# Designing a minibinder for bacterial Mini-ribonuclease 3

The site on Mini-ribonuclease 3 mixes nonpolar side chains with charged ones, across helices and loops. A binder must fit this uneven surface while compensating for the water it strips from polar groups.

Target sequence: MNTSDCLLEQIHRVFPADKCDIRTISPLKLAYVGDAVFEIIVRTLVLDTTGGPVKKLHRKTSSLVNAATQSYIITTILPELTEQEGAVFRRGRNAKTSTMSRHADIQDYRNATGLEALYGYLYLTNQTERAVNLLKYAIERMEIPDAQKRGTNEQS

Starting binder, 66 residues: DEEERRAQARRVLELMRQLAEAGGDVRYARLMILFGFGILQMKDPEERTRSVADLAEDTAEFLAEQ

In silico complex, binder last:
Amino acid sequence: MNTSDCLLEQIHRVFPADKCDIRTISPLKLAYVGDAVFEIIVRTLVLDTTGGPVKKLHRKTSSLVNAATQSYIITTILPELTEQEGAVFRRGRNAKTSTMSRHADIQDYRNATGLEALYGYLYLTNQTERAVNLLKYAIERMEIPDAQKRGTNEQS
Amino acid sequence: DEEERRAQARRVLELMRQLAEAGGDVRYARLMILFGFGILQMKDPEERTRSVADLAEDTAEFLAEQ
């Protein structure tokens, strides 16, 4: 627990709201919240690990808070998701029905939306520790692409 | 332009390799590697160029820590 309650509980204490079944919140609304949740986690990591001017912090944040990187993150953590978490991710991913859905770039945007929906769900259900730990899991398991093998020169 | 992007990608991948082979705080090194991955995905040439420089500076500082 942070000071006394998590952020969500503190918000609801000051601005009371009627209860809402999390399962009735649309996946795009979950992603709307999750966009901010994922970003505040990343910004915290950047602030804690980066010296220099604010412009550098923004650039580093942008390198993580983007569709391609978020797509990589979610595909890395898929094996760790519970059945419920996977369902939320898929609802978010499938809610994005853009006209270019079969292009690789569009798959990244869909995956990123699914990741954001998952993070919104975790926040709205008081599971922010889980959200942070999933990012930790991705960081610990990332593999470096074929960096020094000059793979672009050879077809294999 | 494409040649420049490829040269930057090779540089980023090399920095990521140096981070992977360095000792010390494994979690921090892997976080920096994730930043490298993010840079590899950048489309804006100016933002990418600045970010490559940021990574090079941060990698040098990390490696100097020994």

The structures and outcomes described here are computed, not measured. Each mutant is built on the best design so far, the incumbent, and compared with it.

## p.Glu47Leu

Binder Glu47, in helix 3, only grazes target Ser62. The leucine mutant ranks far lower. It cannot be placed reliably on the target, and so faint an original contact does not explain the drop.

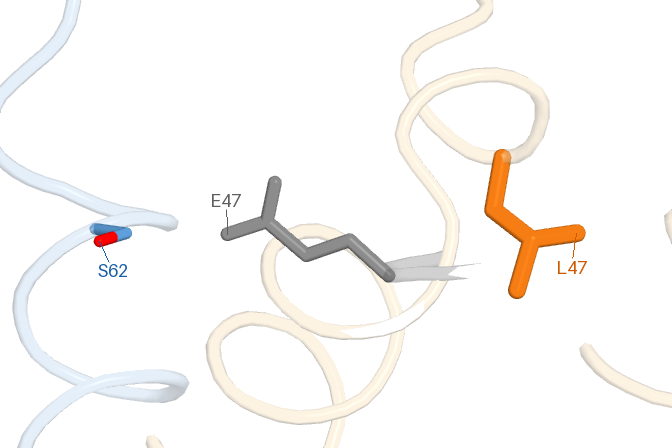
Binder p.Glu47Leu overlaid on the earlier pose, with the old side chain gray, the new one orange and target Ser62 blue. Throughout, dashed lines are the polar contacts of just the one model drawn; the description keeps to bonds found in a majority of the models.

## p.Asp58Ala

Binder Asp58, in helix 3, forms salt bridges with target Lys56 and Lys60. Alanine is predicted to diminish binding. Its methyl group finds no lasting partner, and helix 2 repacks. Losing the carboxylate that pairs with these lysines is the likely cost.

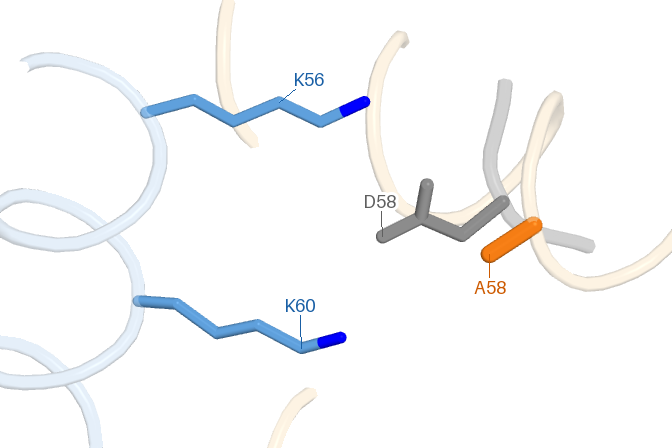
Binder p.Asp58Ala with target Lys56 and Lys60.

## p.Ile33Met

Binder Ile33, in helix 2, rests against target Met142. With methionine, the mutant ranks far higher and becomes the incumbent. Met33 touches target Glu143 as well as Met142, and binder Arg30 now also meets Met142. A longer, flexible side chain probably follows this target loop better than branched isoleucine does.

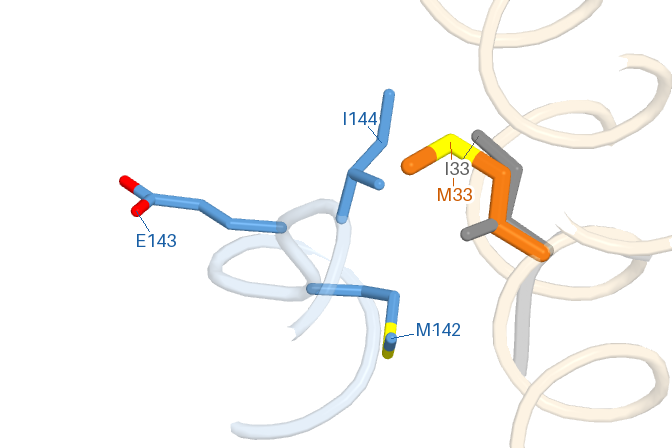
Binder p.Ile33Met with target Met142, Glu143 and Ile144.

## p.Arg50Gln

Binder Arg50, in helix 3, lies against the similarly charged target Arg59. Glutamine leaves predicted binding about the same and is not kept. It still touches Arg59, suggesting that the charge repulsion costs little.

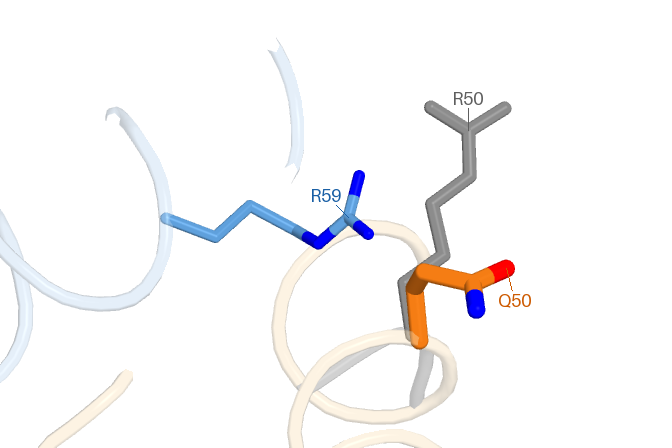
Binder p.Arg50Gln with target Arg59.

## p.Leu34Lys

Binder Leu34, in helix 2, nestles among target Leu64, Thr69, Tyr72 and Met142. The lysine mutant is far less likely to bind, by the model. No dependable bound arrangement emerges, probably because this largely nonpolar pocket cannot repay the cost of dehydrating a charged amine.

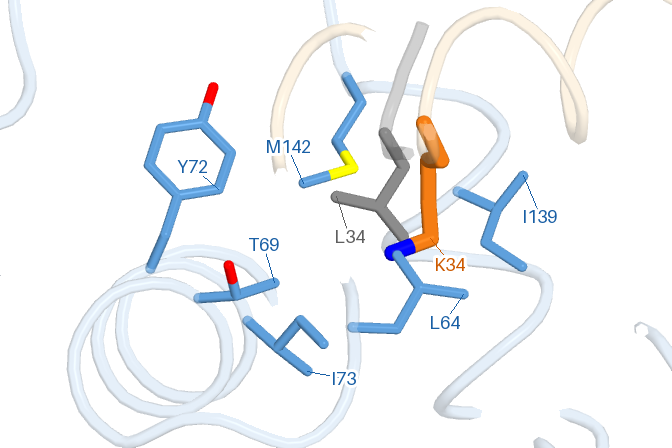
Binder p.Leu34Lys with target Leu64, Thr69, Tyr72, Ile73, Ile139 and Met142.

## p.Arg27Ser

Binder Arg27, in helix 2, pairs with target Glu140 while touching the positive Lys136. Serine ranks about level, so the incumbent stays. Ser27 merely brushes target Ile139. Removing an attraction and a repulsion together may leave little net change.

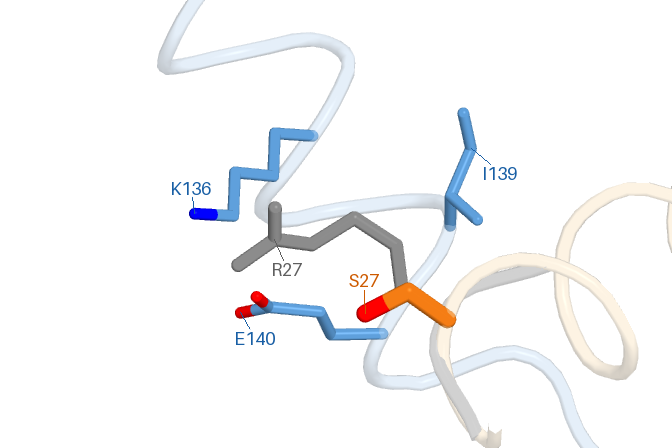
Binder p.Arg27Ser with target Lys136, Ile139 and Glu140.

## p.Glu21Ala

Binder Glu21, in helix 1, has no persistent contact with the target. Predicted binding is essentially unchanged with alanine, which is not adopted. Ala21 also lacks a partner, consistent with a position outside the interface.

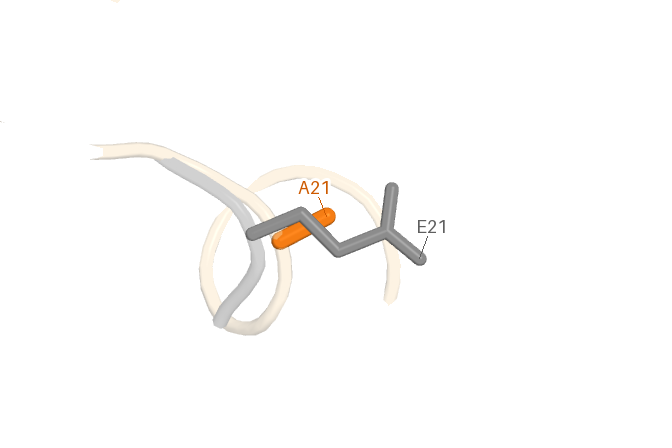
Binder p.Glu21Ala, with no target residue near enough to draw.

## p.Glu47Arg

In the incumbent, binder Glu47 lies against target Arg59. The arginine mutant ranks lower. Arg47 only skims target Ser62, and a positive side chain may be poorly suited to the neighborhood of Arg59.

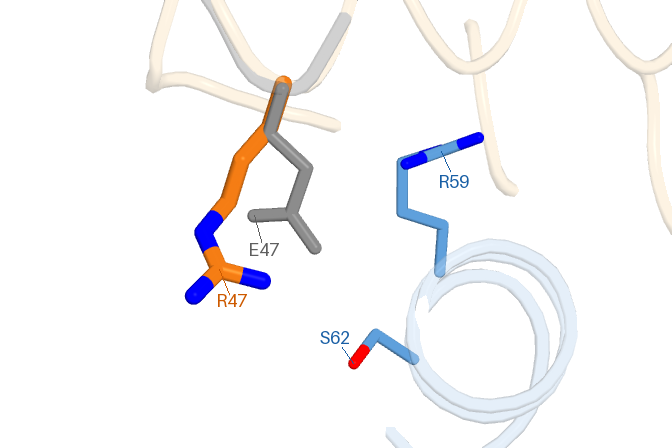
Binder p.Glu47Arg with target Arg59 and Ser62.

## p.Arg50Asn

Asparagine replaces binder Arg50, which touches target Arg59. By the model, this mutant is about as likely to bind, and the incumbent stands. The shorter amide keeps the contact, as glutamine does, so neither length nor charge seems decisive here.

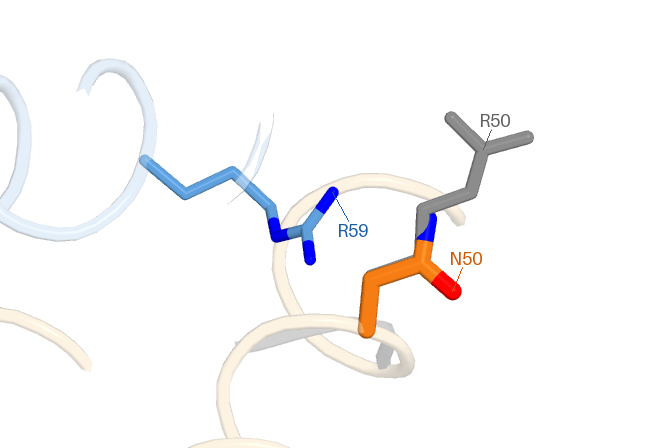
Binder p.Arg50Asn with target Arg59.

## p.Lys43Arg

Binder Lys43, in the loop after helix 2, makes a salt bridge with target Asp105. The arginine mutant ranks about the same and is set aside. The bridge persists, suggesting that either cation serves.

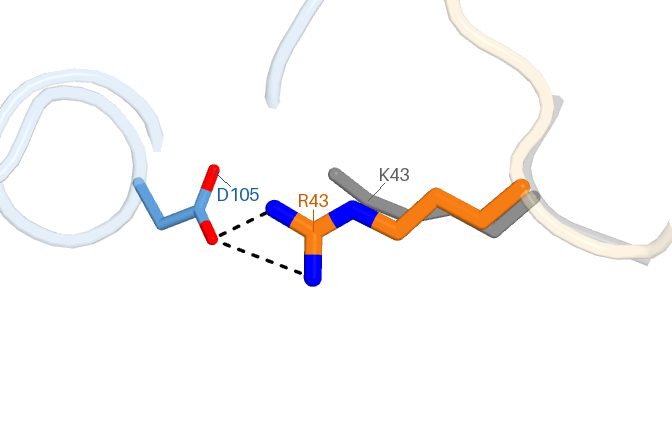
Binder p.Lys43Arg with target Asp105.

## p.Phe35Ile

Binder Phe35, in helix 2, contacts target Val46, Lys60 and Leu64. Isoleucine is predicted to boost binding and joins Met33 in the incumbent.

Ile35 gives up Val46 but retains Lys60 and Leu64. Elsewhere, binder Leu31 reaches target Leu64, the binder's Gly38 backbone hydrogen-bonds to target Asn66, and binder Glu47 hydrogen-bonds to target Ser62. Removing the bulky ring may let the binder settle more snugly, so the benefit could lie with other residues.

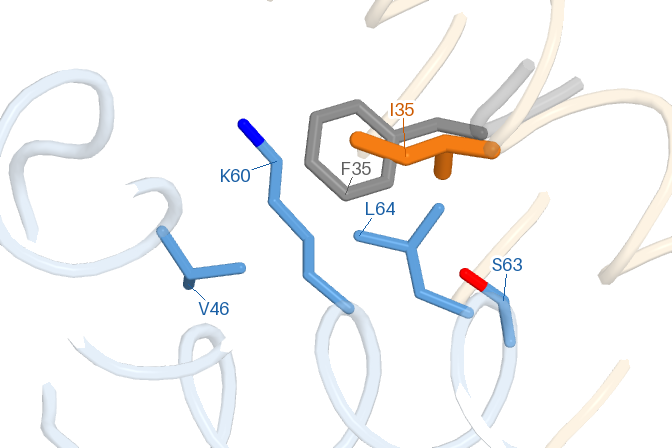
Binder p.Phe35Ile with target Val46, Lys60, Ser63 and Leu64.

## p.Asp54Arg

Binder Asp54, in helix 3, touches target Lys56 and forms a salt bridge with Arg59. Arginine is predicted to diminish binding sharply. It holds no stable contact, and the binder shifts, separating its Arg27 from target Glu140. The reversed charge is probably repelled by the basic patch.

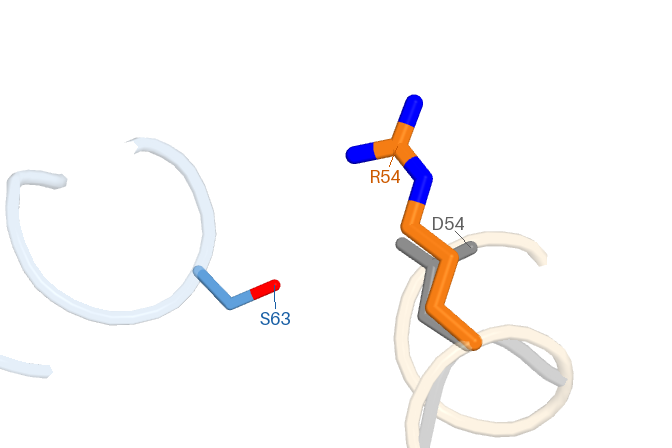
Binder p.Asp54Arg with target Ser63, the old binder overlaid on the new pose.

## p.Glu47Leu with Met33 and Ile35

Binder Glu47 now hydrogen-bonds to target Ser62. On this background, leucine ranks about level and is not retained. Leu47 leans on target Arg59, and binder Glu57 gains a salt bridge to target Lys56, while binder Gly38 loses its bond to target Asn66. These changes may offset each other. The contrast with the starting design shows how a mutation's predicted effect can depend on the surrounding sequence.

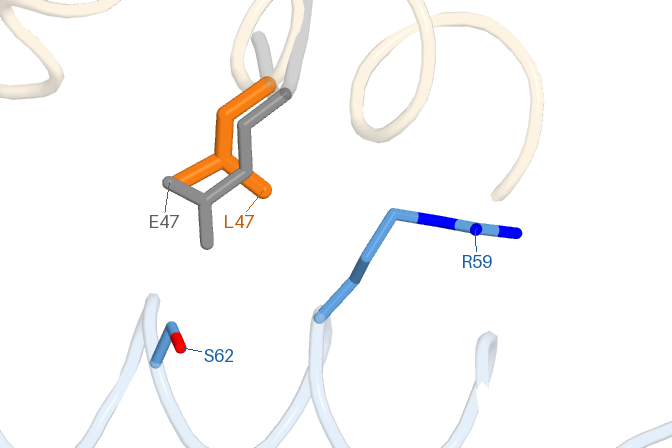
Binder p.Glu47Leu with target Arg59 and Ser62.

## p.Leu31Phe

Binder Leu31, in helix 2, sits against target Leu64 and Ile139. Phenylalanine makes little difference to predicted binding, so leucine stays. The ring also reaches target Leu45, but binder Gly38 loses its bond to target Asn66, perhaps canceling the extra packing.

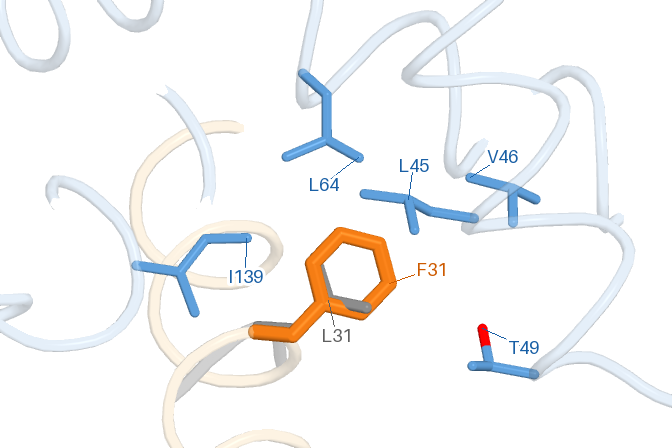
Binder p.Leu31Phe with target Leu45, Val46, Thr49, Leu64 and Ile139.

## p.Arg30Tyr

Binder Arg30, in helix 2, lies along target Ile139 and Met142 and hydrogen-bonds to the Met142 backbone. The tyrosine mutant ranks far lower. Tyr30 touches target Ile139 and Glu140 without that bond, while binder Arg27 loses its salt bridge and binder Leu31 leaves Ile139. A rigid ring probably cannot reproduce arginine's flexible reach toward the backbone.

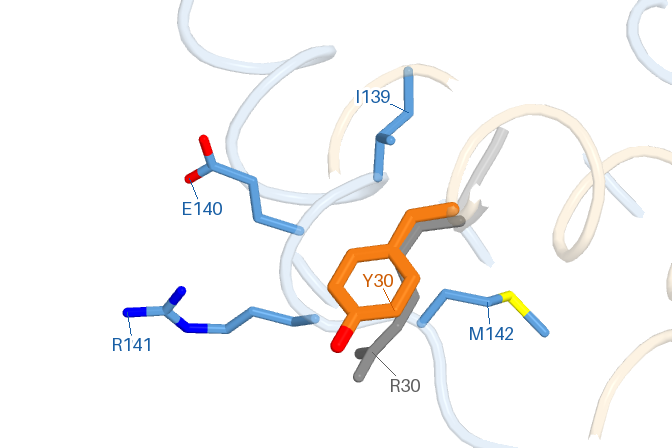
Binder p.Arg30Tyr with target Ile139, Glu140, Arg141 and Met142.

## p.Asp54Pro

Proline replaces binder Asp54, the partner of target Lys56 and Arg59. By the model, the mutant is far less likely to bind. Pro54 still touches Lys56, but the salt bridge disappears, as do the hydrogen bonds to target Ser62 and Asn66. Proline may distort helix 3, although the arginine result suggests that losing the acid also matters.

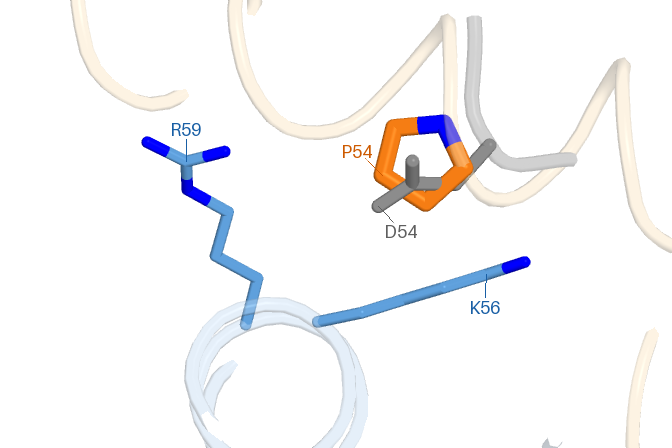
Binder p.Asp54Pro with target Lys56 and Arg59.

## p.Ile35Leu

Binder Ile35 rests on target Lys60 and Leu64. With its isomer leucine, the mutant ranks lower. Leu35 keeps those neighbors, yet the binder's hydrogen bonds to target Ser62 and Asn66 vanish. Since isoleucine also outranks phenylalanine, its branching near the backbone may matter more than size alone.

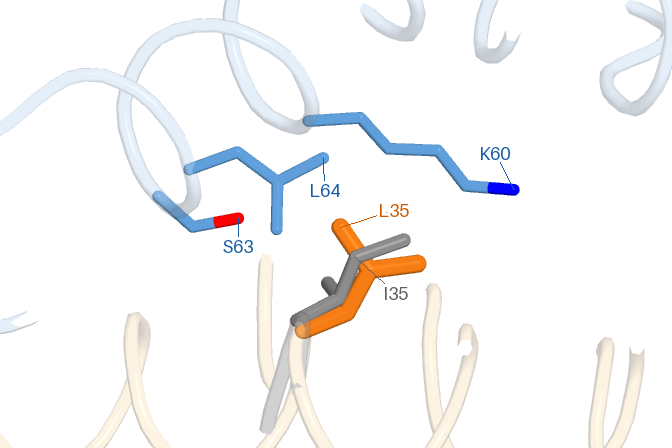
Binder p.Ile35Leu with target Lys60, Ser63 and Leu64.

## The design with p.Ile33Met and p.Phe35Ile

The best design carries p.Ile33Met and p.Phe35Ile. It ranks far higher than the start, and its interface is predicted with confidence.

Final sequence: DEEERRAQARRVLELMRQLAEAGGDVRYARLMMLIGFGILQMKDPEERTRSVADLAEDTAEFLAEQ

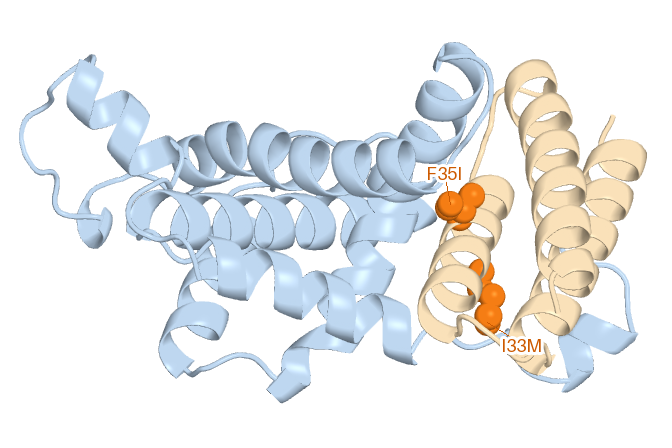
The final complex, with the target pale blue, the binder pale orange and binder Met33 and Ile35 as orange spheres.

## What the predictions favor

The predictions favor a nonpolar face on binder helix 2: leucine at 34 in the pocket around target Leu64 and Tyr72, flexible methionine at 33 beside target Met142, and isoleucine at 35 against target Lys60 and Leu64. Binder Phe37 shares this face but is untested.

Around it, they favor arginine at binder position 30 to reach the target's Met142 backbone, and acids at 54 and 58 facing target Lys56, Arg59 and Lys60. Binder positions 21, 27, 31, 43 and 50 tolerate the substitutions tried, without gain.

The changes to avoid, by the model, are lysine at 34, tyrosine at 30, leucine or phenylalanine at 35, arginine at 47, and loss of the acid at 54 or 58. Leucine at 47 is tolerated only on the improved background, so an earlier result is worth rechecking once the interface changes.